The target is a cupin domain-containing protein from Bradyrhizobium, possibly a single domain of the full protein.

Target sequence: MIDQEIVDSQIKADRFPFPSEGEITLAVRNANYTLGPVMLHLTMKPGAIIPSHLHKNVAEVLYIIDGDFINEGKQYRAGTTLHIKAGMPHGPHSTQDGCKLLVLWTERTSHEAADLDDFIVATKTVA

The site is a largely hydrophobic sheet face, including target M39, V61, Y63, L102 and L104, flanked by loops at 29–37 and 107–111. The binder is a 65-residue minibinder with a short strand, which pairs with the target around T81, and two helices.

Starting design: MARNYTWDELEQLILEAFQKERQKLYRELKAAGSSDEEIRAVLQELRDSFRNFIRNFREVRRENQ

This is the structural model for those sequences.
Amino acid sequence: MIDQEIVDSQIKADRFPFPSEGEITLAVRNANYTLGPVMLHLTMKPGAIIPSHLHKNVAEVLYIIDGDFINEGKQYRAGTTLHIKAGMPHGPHSTQDGCKLLVLWTERTSHEAADLDDFIVATKTVA
Amino acid sequence: MARNYTWDELEQLILEAFQKERQKLYRELKAAGSSDEEIRAVLQELRDSFRNFIRNFREVRRENQ
Repeated sequence: MIDQEIVDSQIKADRFPFPSEGEITLAVRNANYTLGPVMLHLTMKPGAIIPSHLHKNVAEVLYIIDGDFINEGKQYRAGTTLHIKAGMPHGPHSTQDGCKLLVLWTERTSHEAADLDDFIVATKTVA
Repeated sequence: MARNYTWDELEQLILEAFQKERQKLYRELKAAGSSDEEIRAVLQELRDSFRNFIRNFREVRRENQ
């Protein structure tokens, strides 16, 4: 029996649900996010990698709380905020020392779909 | 685009995001012919989402200062 934890309006804590390497957690910080922006807490252990990807249905704000965050080969430190428009490929993401980010999903175009399917690897077709 | 934000600036960005979402939802519901009752219910749900969001954001802020 295969465990699959996909929820319509919530993201399970502690496990990054998208294609990735290493230890990565993603936790929803606003309990009911059916409407409006979503707030997530992202952590990455040293050496973790999130591949290049895009989100079709949200704009994304990445705020580095602690550590180093490498996006498209450029390293950012605590206090830096990255803004990514819906549909814009970004990544890969990595970290040398580990990092903690606050992630905001805004300008959502769908309020009836789980946003967990809205992660499209930039070099592959996602069904 | 990357730049530095203070926690106050990040909180302001959140407030603006919810204001824009409210305006967008209102316009979309009106254009779809939704009743005043349906519009009121959706906007109430958004307000509840905002209260939960901002409370949790302020907890994250406290945890990281």

All structures and binding effects described here come from prediction, with none measured at the bench. Substitutions are always in the binder, and each variant is compared with the running best, initially the starting design.

With S49N, in helix 2, predicted affinity increases. Asparagine keeps serine's hydrogen bond to the backbone of target L35 and also packs against target N32, so its extra reach probably suits this loop. N49 is carried forward.

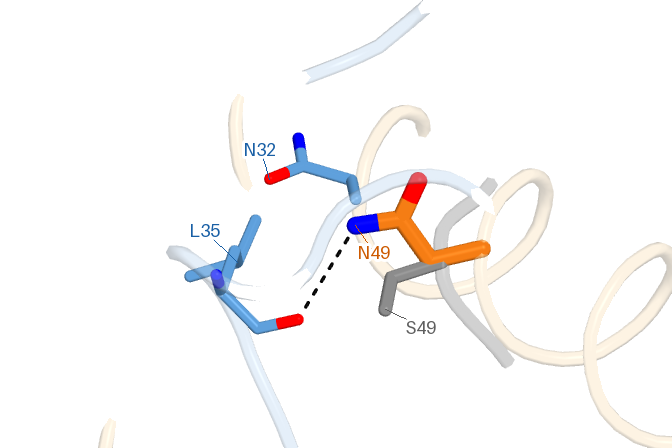
S49N beside target N32 and L35, with the old side chain gray, the new one orange and target residues blue. The close-ups each come from a single predicted structure, whose polar contacts are dashed; the text goes by what most predictions agree on, which may be fewer bonds.

R22Y, N49S and N56G together score far below the running best. Position 22 has no steady contact either way, and S49 retains both of asparagine's contacts here. G56 loses the hydrogen bond to the backbone of target R29 and may also loosen helix 2, making it a plausible but unproven cause.

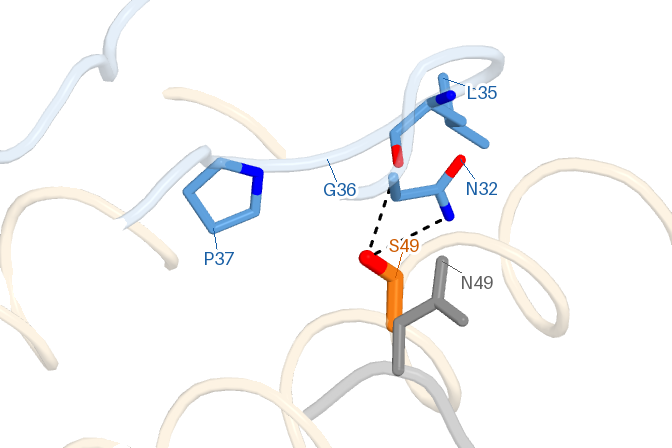
N49S with target N32, L35, G36 and P37.

Y5E, E21A and V60I leave computed binding essentially unchanged. In the loop after the strand, E5 keeps its backbone bond to target G79 and trades packing on target Y63 for a hydrogen bond to target T81. A21 only grazes target G36, while I60 packs against target R29 and M39. Gains and losses may cancel, and none of the three is kept.

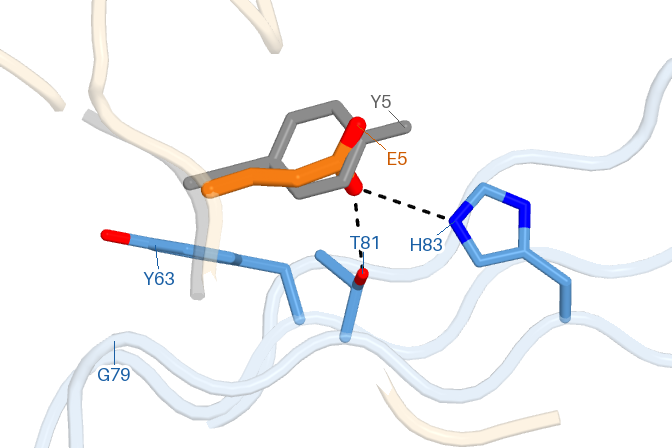
Y5E with target Y63, G79, T81 and H83.

The predicted effect of E21S with N49S is negative. S21, in helix 1, no longer packs on target G36, and S49 this time loses its contacts with target N32 and L35. Both serines seem too short to hold the loop reliably.

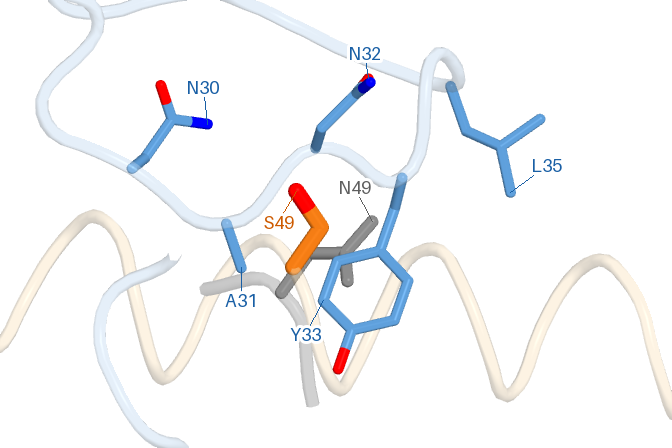
N49S along the target loop from N30 to L35.

F53Y alone sends computed binding sharply down. Tyrosine, in helix 2, still packs against target N30, P37, V38 and M39 but loses target L104. The added hydroxyl may make the ring too long for this partly buried spot.

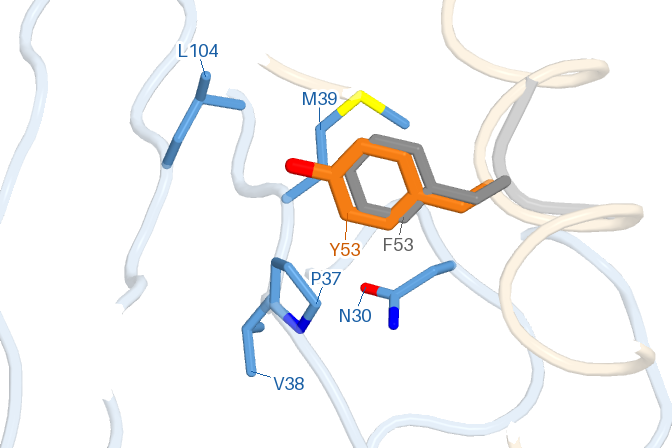
F53Y among target N30, P37, V38, M39 and L104.

E9M, R51P and N52S score above the running best, and all three are carried forward. Positions 9 and 51 have no steady target contact before or after, and S52 touches target A31 less than asparagine did. Elsewhere, binder R3 gains a hydrogen bond to target T81, A17 packs on target T106, and E21 on target P37. The binder may sit slightly differently, but the substituted residues' own contacts do not explain the gain.

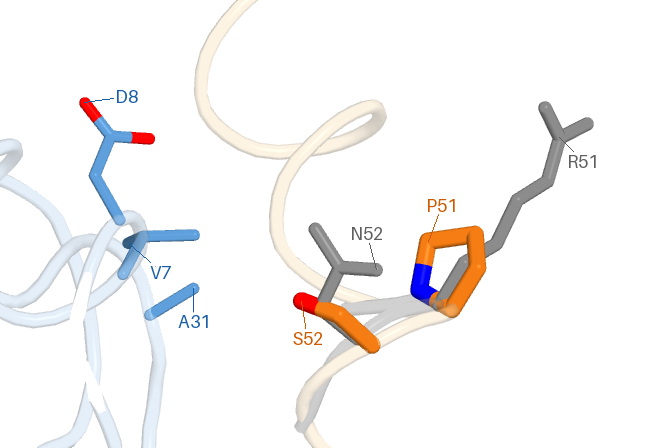
N52S and R51P with target V7, D8 and A31.

Predicted affinity decreases steeply with N56F and F57H. F56 exchanges a hydrogen bond to the backbone of target R29 for packing on target R29 and M39. H57 makes only glancing contact with target M39 and L102, which phenylalanine covered, and a polar ring probably suits that hydrophobic patch poorly.

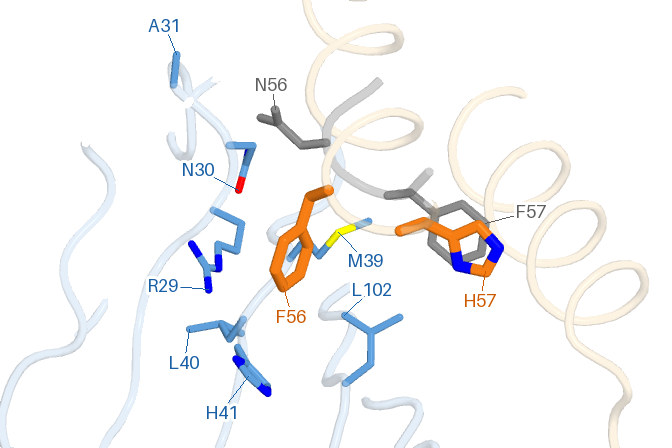
N56F and F57H near target R29, M39 and L102.

W7M, in helix 1, has a negative predicted effect. Methionine still packs on target Y63, but binder R3 loses a hydrogen bond to target T81. The broad tryptophan ring may steady this end of the interface better than a flexible chain.

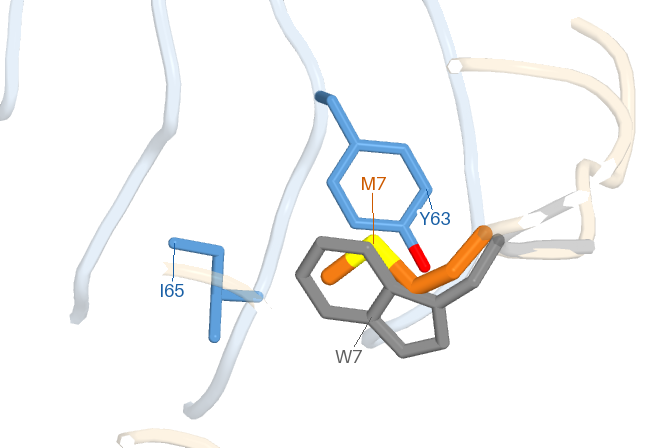
W7M beside target Y63 and I65.

With L10N and F18Y, computed binding goes far down. L10 packed on target Y63 and F18 on target P37, but the variant cannot be placed with confidence, so its contacts are unknown. Added polarity on helix 1's hydrophobic face is a possible cause.

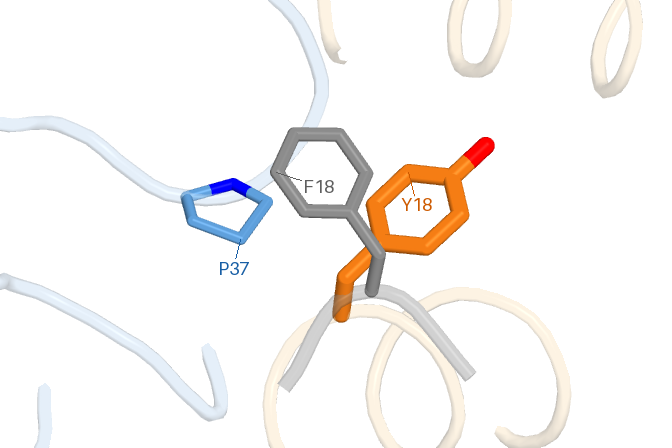
F18Y near target P37, with the variant laid onto the earlier design's pose.

M1H, W7L and N56W land far below the running best in predicted affinity. H1 loses the backbone pairing with target H83, while L7 still meets target Y63. W56 spreads over target R29, M39, H41 and L102 but gives up asparagine's hydrogen bond. Wider contact does not rescue the combination, and the loss cannot be assigned to one substitution.

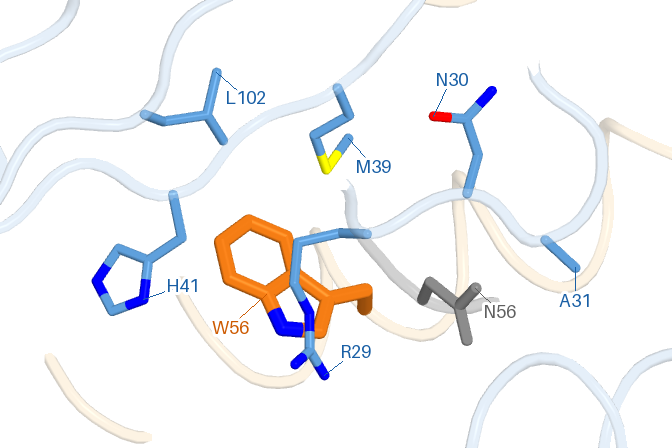
N56W among target R29, M39, H41 and L102.

For F53H with N56D, the predicted effect is positive. H53 gives up target V38 and M39 but still packs on target N30 and P37, and adds a hydrogen bond to N30. D56 also packs on N30, and its hydrogen bond goes to the backbone of target A31 instead of R29. Binder E45 and N49 both gain hydrogen bonds to target T34. Compact polar side chains appear to suit this loop, and the pair is carried forward with the credit shared.

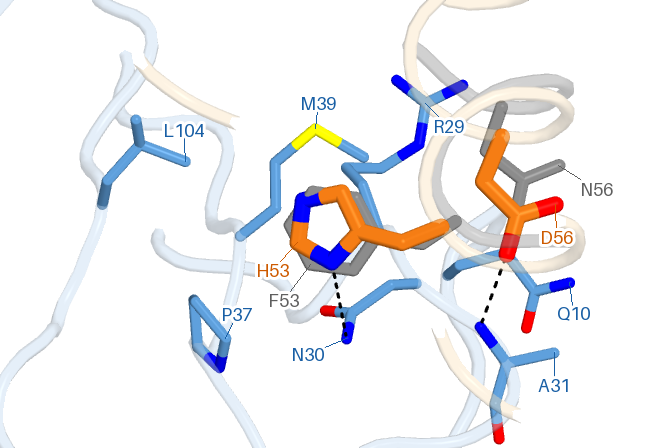
F53H and N56D near target R29, N30, A31, P37 and M39.

E21D, E59Q and V60Q decrease predicted affinity. In the running best, E21 hydrogen-bonds to target H111 and the backbone of target R108; the shorter aspartate bonds to the backbone of target E107 instead. Q59 has no steady contact. Q60 extends its packing to target M39 and L102, while binder E63 loses its salt bridge with target R29. Either rearrangement could contribute.

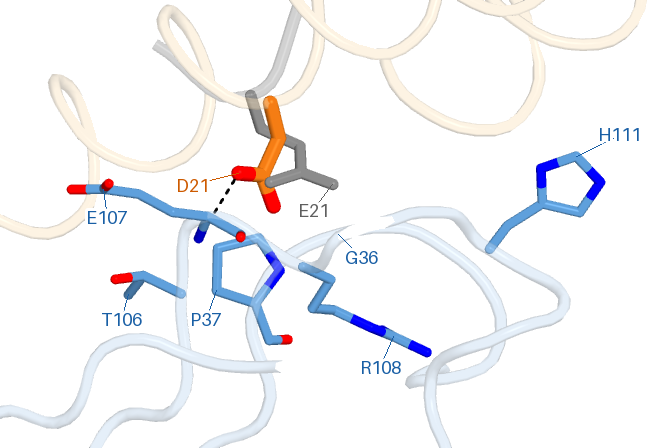
E21D near target P37, E107, R108 and H111.

E21R on its own scores far below the running best. Arginine hydrogen-bonds to the backbones of target L35, R108 and S110, but loses target H111 and brings a positive charge close to R108. Both binder hydrogen bonds to target T34 also disappear. Since alanine here came with no net change, repulsion or bulk is a likelier explanation than the absence of glutamate alone.

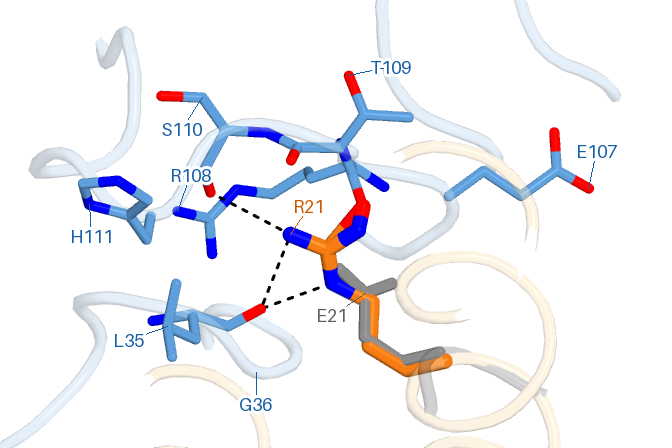
E21R with target L35, R108, S110 and H111.

L46W and D56Y cause a large decrease in predicted affinity. W46, in helix 2, replaces leucine's packing on target L35 with a hydrogen bond to its backbone. Y56 leaves target N30 and A31 for R29 and M39. Helix 1 loses contact with target L104 and T106, suggesting that the bulky rings shift the binder.

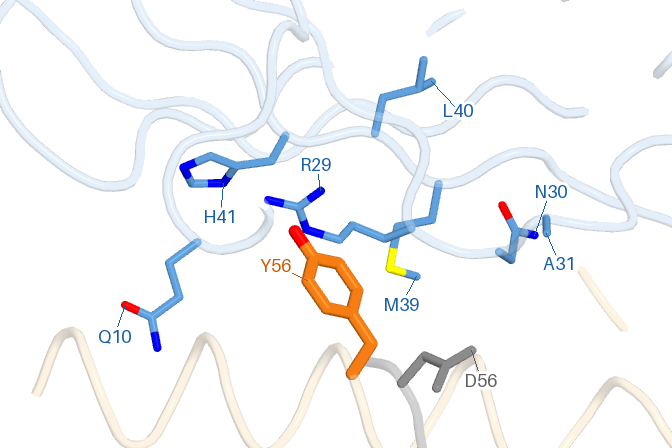
D56Y near target R29, N30, A31 and M39.

Computed binding goes down with A2M and S52H. A2, in the strand, packed on target Y76, whereas neither M2 nor H52 holds a steady contact. The hydrogen bonds to target T34 are lost as well, so the larger side chains may disturb the fit while adding no contact of their own.

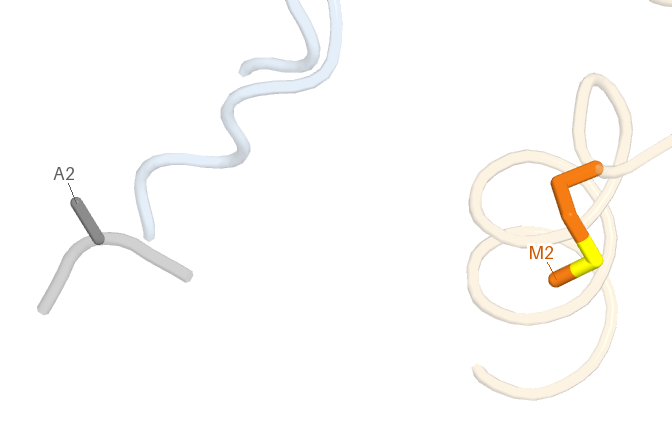
A2M, with the old binder laid onto the new pose and no target residue close enough to draw.

F57L with N64L has a strongly negative predicted effect. L57 retains target M39 but no longer reaches target L102. At the end of helix 2, L64 keeps target I65 and adds H41, but cannot form asparagine's hydrogen bond to target K100. Both losses may matter.

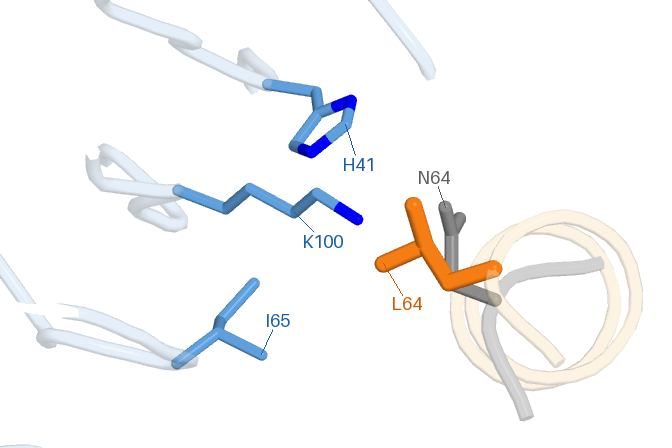
N64L with target H41, I65 and K100, the old binder laid onto the new pose.

I14T, in helix 1, takes computed binding far down. Isoleucine packed against target L104, which the smaller, polar threonine hardly reaches, and binder N49 loses its bond to target T34. This single substitution points to a need for hydrophobic bulk over the sheet.

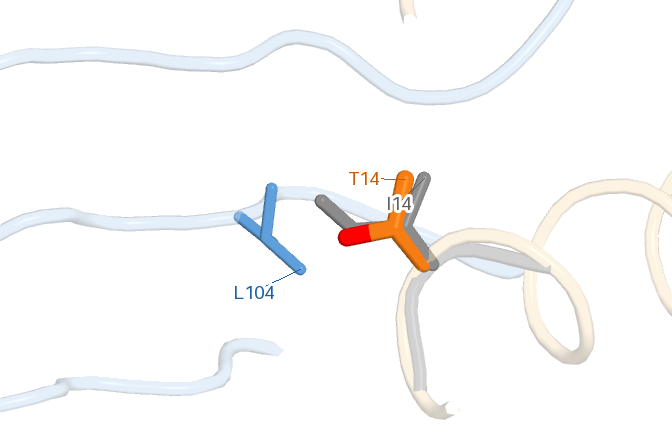
I14T beside target L104.

The overall best design carries E9M, S49N, R51P, N52S, F53H and N56D. It scores far above the starting design in predicted affinity, and its modelled interface is confident.

Final design: MARNYTWDMLEQLILEAFQKERQKLYRELKAAGSSDEEIRAVLQELRDNFPSHIRDFREVRRENQ

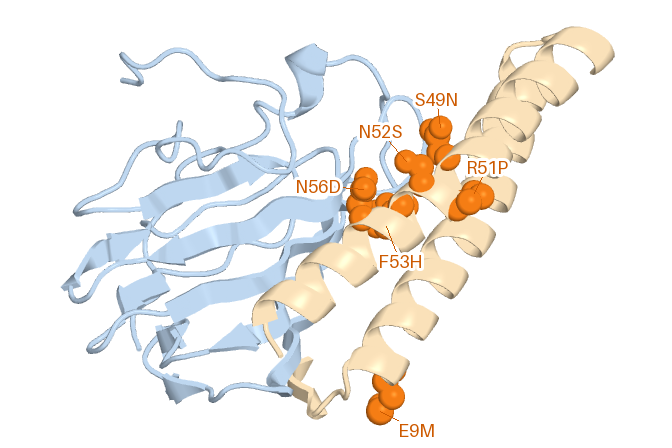
The final complex, with the target pale blue, the binder pale orange and side chains that differ from the start as orange spheres.

The predictions favor a binder that pairs its strand with the target around G79 and T81 and covers the sheet with hydrophobic side chains. Binder I14 on target L104 and W7 on target Y63 and I65 are supported by single substitutions. Binder L10 on target Y63, F18 on target P37, L46 on target L35 and F57 on target M39 and L102 also look worth keeping, though they change only in combination.

Along the target loop from N30 to L35, the predictions favor compact hydrogen-bonding residues: asparagine at binder 49, and histidine at 53 together with aspartate at 56. At the edges, they lean toward binder E21 facing target R108 and H111, E63 facing target R29, and N64 facing target K100.

They disfavor arginine at binder 21, tyrosine at 53, threonine at 14 and methionine at 7. Every variant with glycine or a large aromatic at 56 also fares much worse, although each carries other substitutions.